# A nanobody against an AbiEii/AbiGii family nucleotidyl transferase

A phenylalanine, set between a glycine and a glutamate in a surface loop, marks the site considered here. Helices and strands flank that loop, offering both side chains to pack against and backbone groups to pair with. The target is a nucleotidyl transferase of the AbiEii/AbiGii toxin family from the Bacteroidota/Chlorobiota group, and the binder is a 120-residue nanobody.

Target sequence: MTEFDQNVLAFIRACGDRDVKMLMVGGTAVNFHGYKRHSADVDFWIDISEENLMNLKAALLDIGFEFEQFPEEVYKARQNISVKISPEMELELITAFNLDKSFNEAYRSSEVVTIDDTCSYRVIGLDDLISNKQRSARPKDLLDIQVLKQIHH

Starting nanobody: QLQLVETGGGLVKPGGSLRLSCVVSGFTSGFMVMAWVRQAPGKELEWVSDINPKLGFTYYADSVKGRFTISTDNAKNTLYLQMSSLKPEDTAVYYCARRDQLSNIDIDYWGQGTQVTVSS

Predicted starting complex, target first:
Amino acid sequence: MTEFDQNVLAFIRACGDRDVKMLMVGGTAVNFHGYKRHSADVDFWIDISEENLMNLKAALLDIGFEFEQFPEEVYKARQNISVKISPEMELELITAFNLDKSFNEAYRSSEVVTIDDTCSYRVIGLDDLISNKQRSARPKDLLDIQVLKQIHH
Amino acid sequence: QLQLVETGGGLVKPGGSLRLSCVVSGFTSGFMVMAWVRQAPGKELEWVSDINPKLGFTYYADSVKGRFTISTDNAKNTLYLQMSSLKPEDTAVYYCARRDQLSNIDIDYWGQGTQVTVSS
């Protein structure tokens, strides 16, 4: 059963409708790859091309979020975009993801997940998720790596 | 300039009902997320309810779930809060509000408020 909050599903659908390029990363991606553990956040790595950010702005408007423009530091990949899509739910849209690949390279190797006939999203590939966590190397990242490697050995 | 004007407050007995209205005027480029907040005497602001009119999603504080209903009439540019089973602790000034859409924390527009008093 797909267990996304209704507001997360609305965001994913709006992004699909506007052809927003993004990859689910972080704890929710760890859950997708088989290590079911608590994750309070839903994180997406986004492409910061002007066209993609224009499409993202249009998707946000479609679901009721209107603003003039993103902060300039977003276009420079120096600031993430935090979206409070409901009173109890916040998304993190990551502009600079710590990986020795470009967004396009990681996107090509990502997993496509279909929710229904008109709605799908992408999850960062397992190898790229592990590489990201190796580079950050926090204690919880090292545990995630250990468990994911055991599952997929 | 966006303006929000609340009406419909008043004195009501416990167990009673009241409908608050918030007329939205000024320039906007579309539907937006709107909120009701309240402030009881001597207390901090308390969130009551949000609505996303684009998606039709509604959200309620635990203290009002099952008793209050938020809605919009987009043709009239009006936000409503239908309150039922009112209790003395619902006594407050009620404000309609819009949140800052990108920072998503602060309220960037409010009305002047309407007083609701629940008392025998």

Numbering runs sequentially along each chain and follows no antibody scheme. Every structure and every effect on binding described here is computed, not measured. Each variant is made from the baseline, the best design up to that point, and compared with it.

## Y59N

Y59, in the binder's CDR2, hydrogen-bonds to target N7 and lies against target N7, S86 and P87. With asparagine in its place, the predicted effect is strongly negative.

No reliable arrangement of the complex emerges, so there are no new contacts to inspect. Asparagine can form hydrogen bonds, but it probably lacks the reach and ring surface to span the target's helix and proline loop.

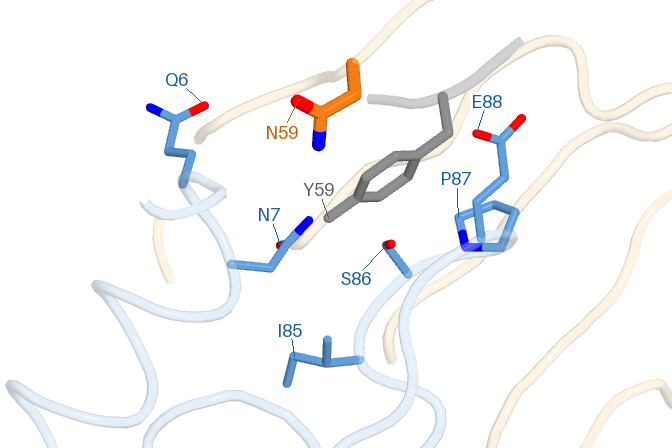
Y59N beside target N7, S86 and P87, with the old side chain in gray, the new one in orange and target residues in blue. The close-ups each come from a single predicted structure, whose polar contacts are dashed; the description keeps to bonds found in a majority of the models.

## F57R

The ring of F57, also in CDR2, rests on Q6 and N7 in a target helix. The arginine variant is far inferior by the score.

Its position on the target is uncertain. Although glutamine and asparagine are polar, their flat amides and methylene groups can support an aromatic ring, and a flexible, charged chain may be a poor substitute.

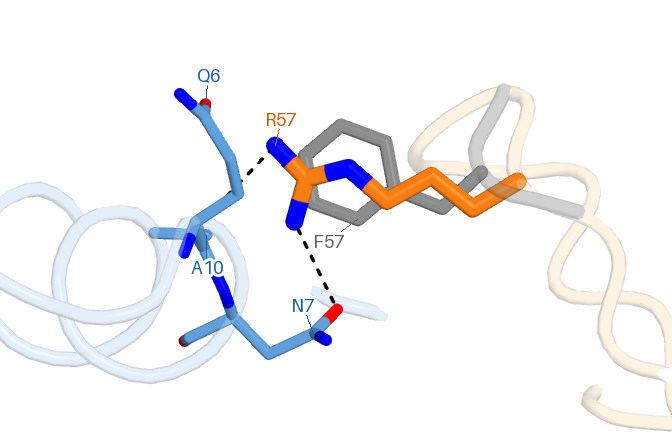
F57R with target Q6, N7 and A10.

## Q101G

In CDR3, Q101 leans against target E66, and this edit removes its side chain. The predicted effect is positive, and Q101G enters the baseline.

G101 forms a backbone-to-backbone hydrogen bond with target K84. Elsewhere, binder M32 gains contact with target L61, G64 and E66, while binder N104 leaves target K84. Shedding the long side chain plausibly lets CDR3 approach the target strand closely enough to pair with it.

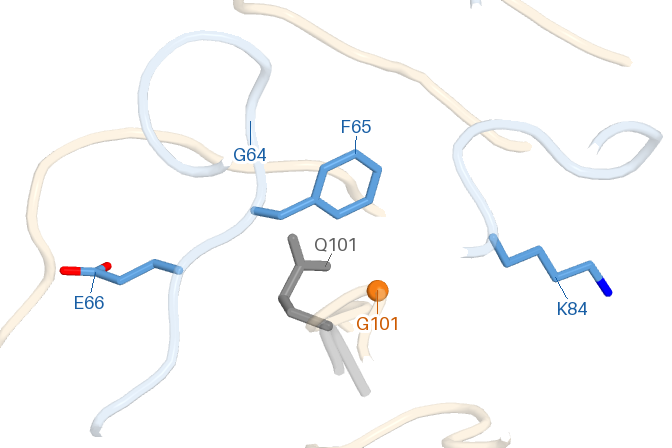
Q101G with target G64, F65, E66 and K84.

## N104F

N104 in CDR3 now only grazes target S82 and E90. Replacing it with phenylalanine has a large negative predicted effect.

The ring finds target F65, I85, S86 and P87, but hydrogen bonds to the target backbone disappear: from binder V33 to target G64, binder R98 to target E66, and binder G101 to target K84. The added bulk seems to win local packing by displacing its neighbors.

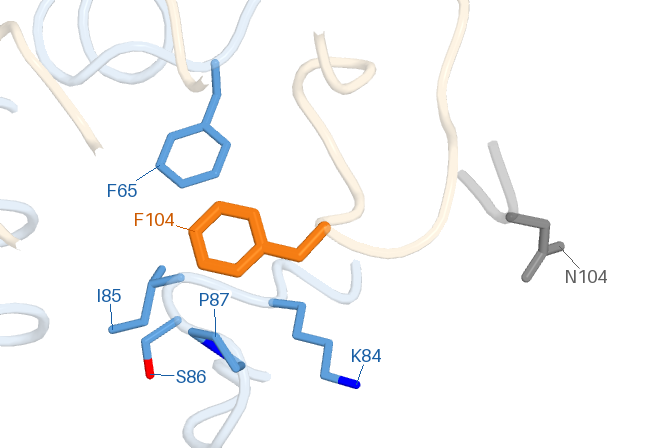
N104F, with the old binder laid onto the new pose, among target F65, K84, I85, S86 and P87.

## V33W

V33 in CDR1 pairs its backbone with that of target G64 and sits against target G64 and F65. By the score, tryptophan here is greatly inferior.

The variant cannot be placed on the target with confidence. Backbone pairing holds the chains close together, which probably leaves room for valine but not for an indole.

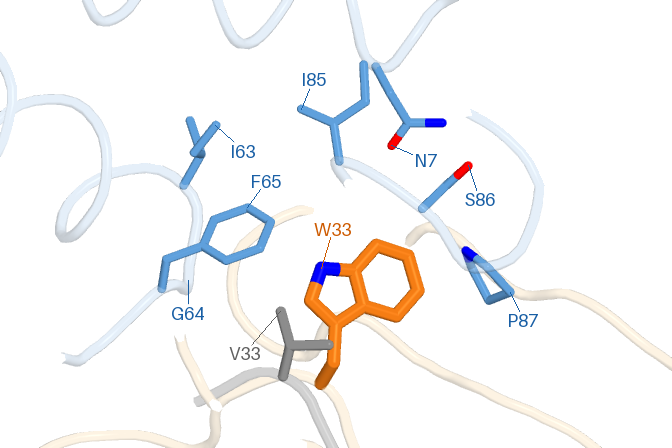
V33W with nearby target residues, including I63, G64, F65 and P87.

## L55V

L55 in CDR2 touches A10 and I63, both in target helices. Shortening it to valine gives a strongly negative predicted effect.

V55 keeps target I63 but no longer reaches A10. The hydrogen bonds from binder R98 and G101 to the target backbone also vanish. Leucine's length appears to help seat the whole nanobody, so that even a conservative edit is felt in CDR3.

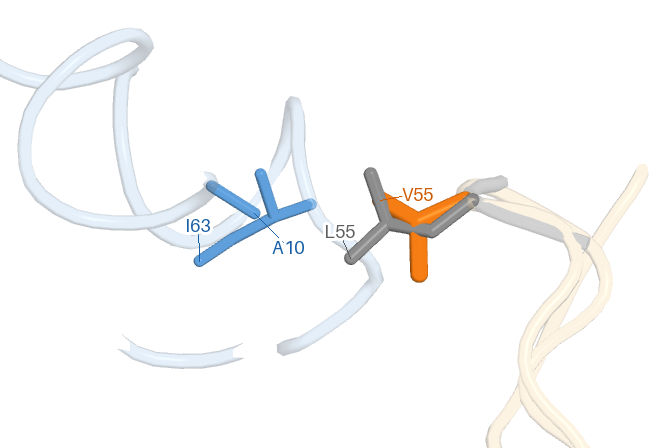
L55V with target A10 and I63.

## F31L

F31 belongs to CDR1 but makes no persistent contact with the target. The leucine variant is superior by the score, and F31L joins Q101G in the baseline.

L31 has no lasting target contact either, so the contacts do not explain the gain. An influence on the shape of CDR1 is one possibility.

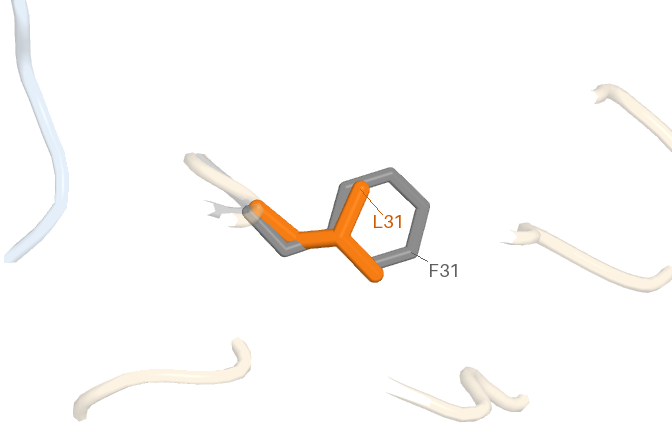
F31L, with no target residue close enough to be drawn.

## F57W

This edit enlarges the CDR2 ring that lies on target Q6 and N7, turning F57 into tryptophan. The predicted effect is negative and large.

W57 moves to target S86 and P87 and hydrogen-bonds to the backbone of target I85. Binder L55 and G101 gain contacts, but framework residues W47 and D50 lose target P87, and binder V33 no longer packs against target G64. Taken with F57R, this suggests that the position depends on phenylalanine's particular size and shape.

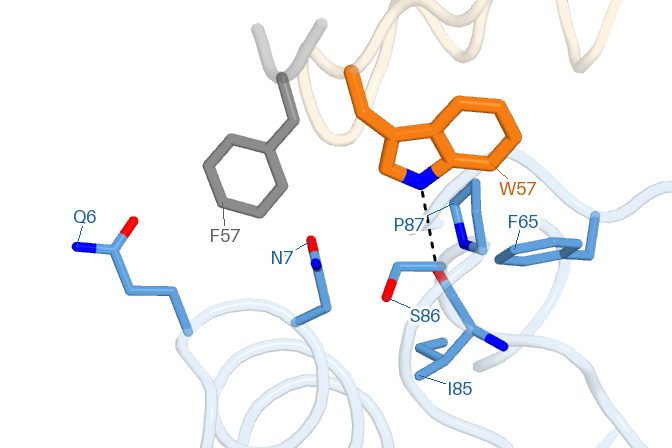
F57W with target Q6, N7, F65, I85, S86 and P87.

## D100G

D100 in CDR3 makes only glancing contact with target F65, E66 and F67. Glycine proves superior by the score, so the baseline now carries D100G as well.

G100 brushes the same residues just as lightly, and the contacts alone give no reason for the gain. Removing a negative charge near target E66 may help, as may extra backbone freedom beside binder G101.

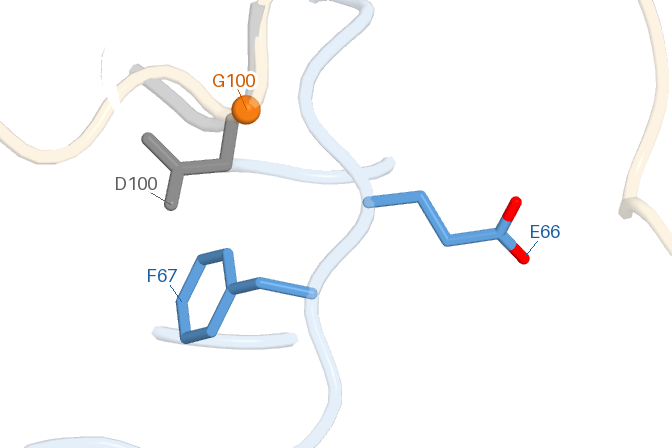
D100G with target E66 and F67.

## G101N

Binder G101 meets target K84 through a main-chain hydrogen bond. With asparagine here, the predicted effect is roughly neutral, and the baseline keeps glycine.

N101 preserves that bond and adds contact with target F65. Binder L102 gains target V83, while binder S103 loses its hydrogen bond to target E90. Glycine is thus not the only option: asparagine, shorter than the original glutamine, also seems to allow the strand pairing.

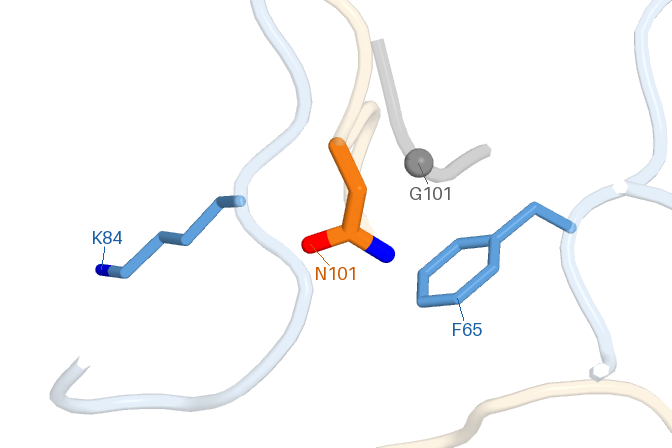
G101N with target F65 and K84.

## D106W

D106 in CDR3 forms a salt bridge with target K84. The tryptophan variant is about level with the baseline by the score and is not carried forward.

W106 lies against the same lysine, and binder R99 gains contact with target F65. Lysine offers a hydrocarbon stem as well as a charged tip, so the new packing may offset the lost ion pair.

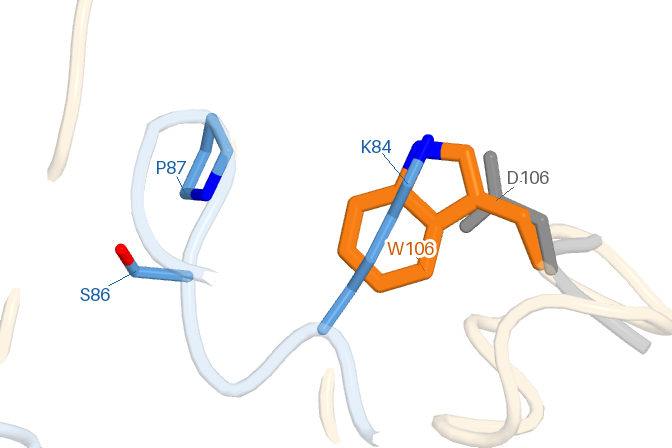
D106W with target K84, S86 and P87.

## M32H

M32 in CDR1 stretches across target L61, G64 and E66. Histidine makes the design far inferior by the score.

H32 trades that packing for a hydrogen bond to target E66. Binder K54 and N104 pick up contacts, but binder T28 and S29 lose their hydrogen bonds to target E66, and binder V33 loses its pairing with target G64. A rigid, polar ring probably cannot follow the surface as methionine does.

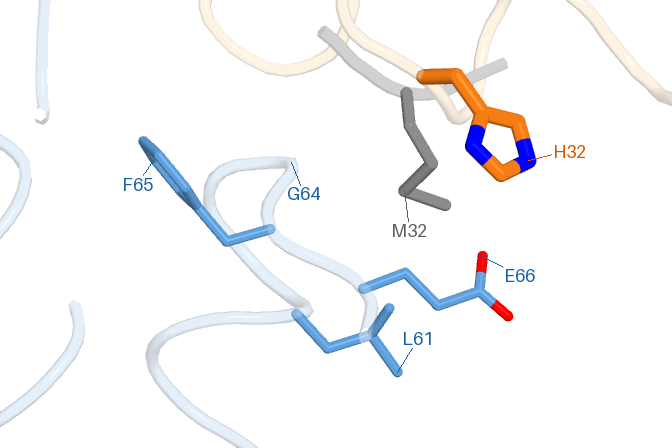
M32H with target L61, G64, F65 and E66.

## L102V

L102 in CDR3 nestles against target F67 and F70. An edit to valine has essentially no predicted effect, and leucine stays.

V102 retains both rings and adds target I81, although the hydrogen bonds from binder G101 to target K84 and binder S103 to target E90 are lost. This hydrophobic patch seems to accept either aliphatic shape, with the extra packing perhaps making up for those bonds.

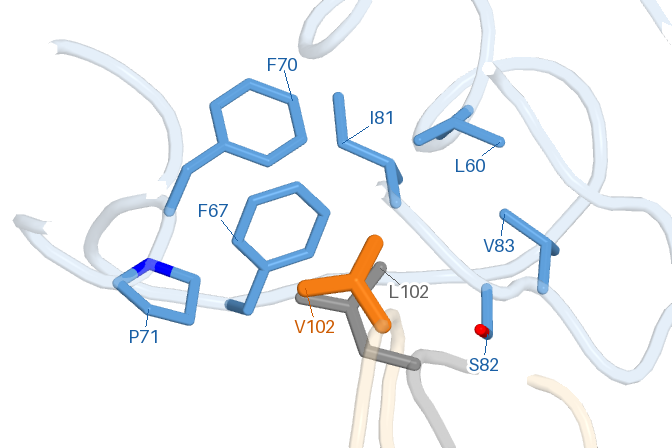
L102V with nearby target residues, including F67, F70, I81 and V83.

## M32Y

Here tyrosine replaces binder M32, the CDR1 residue lying over target L61, G64 and E66. A large negative predicted effect follows.

Y32 touches only target E66, and the nanobody shifts on the site. Binder K54 and G101 make new polar contacts, including a salt bridge from K54 to target E66, but binder T28, S29 and V33 lose the same hydrogen bonds as with histidine. That both rings disturb CDR1 suggests a need for a slim, flexible side chain.

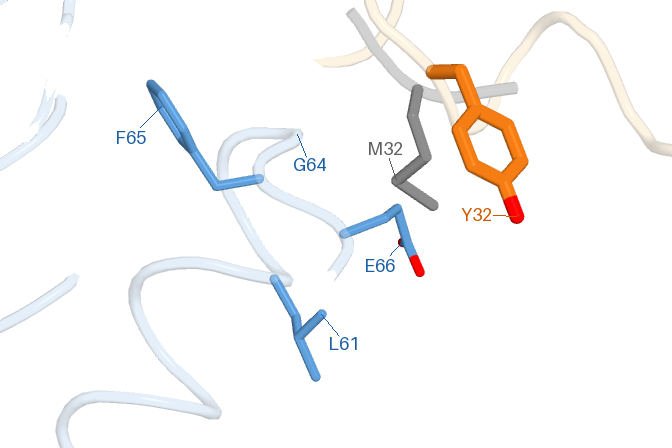
M32Y with target L61, G64, F65 and E66.

## S103G

S103 in CDR3 pairs its backbone with target S82, while its hydroxyl bonds to that residue's backbone and to target E90. The glycine variant is neither clearly superior nor inferior by the score, so serine remains.

G103 keeps only the backbone pairing. The hydroxyl's bonds may add little because water can satisfy the same groups.

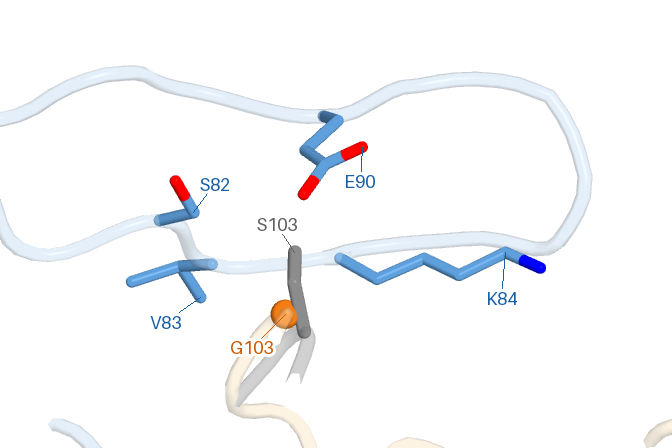
S103G with target S82, V83, K84 and E90.

## F31L, D100G and Q101G together

The best design of the series carries these three edits and is far superior to the starting nanobody by the score. Its interface is predicted with confidence.

Final sequence: QLQLVETGGGLVKPGGSLRLSCVVSGFTSGLMVMAWVRQAPGKELEWVSDINPKLGFTYYADSVKGRFTISTDNAKNTLYLQMSSLKPEDTAVYYCARRGGLSNIDIDYWGQGTQVTVSS

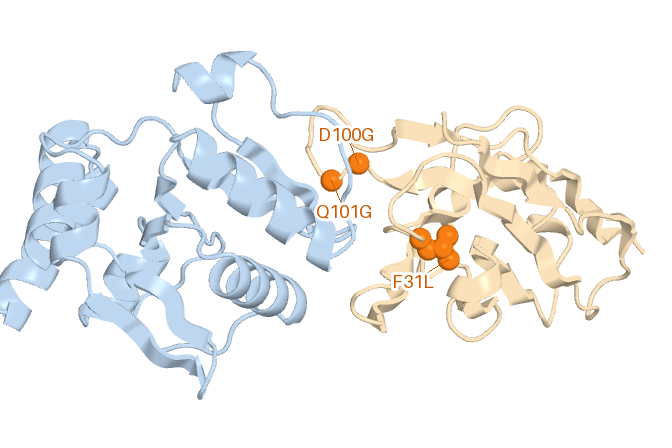
The whole final complex, with the target in pale blue, the binder in pale orange and the side chains changed by F31L, D100G and Q101G as orange spheres.

## What this target wants from a binder

The predictions favor a close fit of CDR1 to the loop around target F65. That means flexible, nonpolar methionine at binder position 32 and compact valine at 33, whose backbone pairs with target G64. Binder T28, S29 and R98 supply polar partners for target E66, though no edit tests them directly.

In CDR2, the favored residues are leucine at 55, long enough to bridge target A10 and I63, phenylalanine at 57 against target Q6 and N7, and tyrosine at 59, linking target N7 to S86 and P87.

In CDR3, the predictions favor glycine over aspartate at 100, glycine or asparagine at 101, and a backbone able to pair with the target strand at S82 and K84. Either leucine or valine at 102 covers target F67 and F70, and binder positions 103 and 106 tolerate the edits tried. Away from the contact surface, leucine is preferred to phenylalanine at binder position 31.

The edits to avoid, on these predictions, are rings at binder positions 32, 33 and 104, shorter side chains at 55 and 59, and larger or charged ones at 57. A new contact is a poor bargain when it unseats the nanobody from the target's central loop.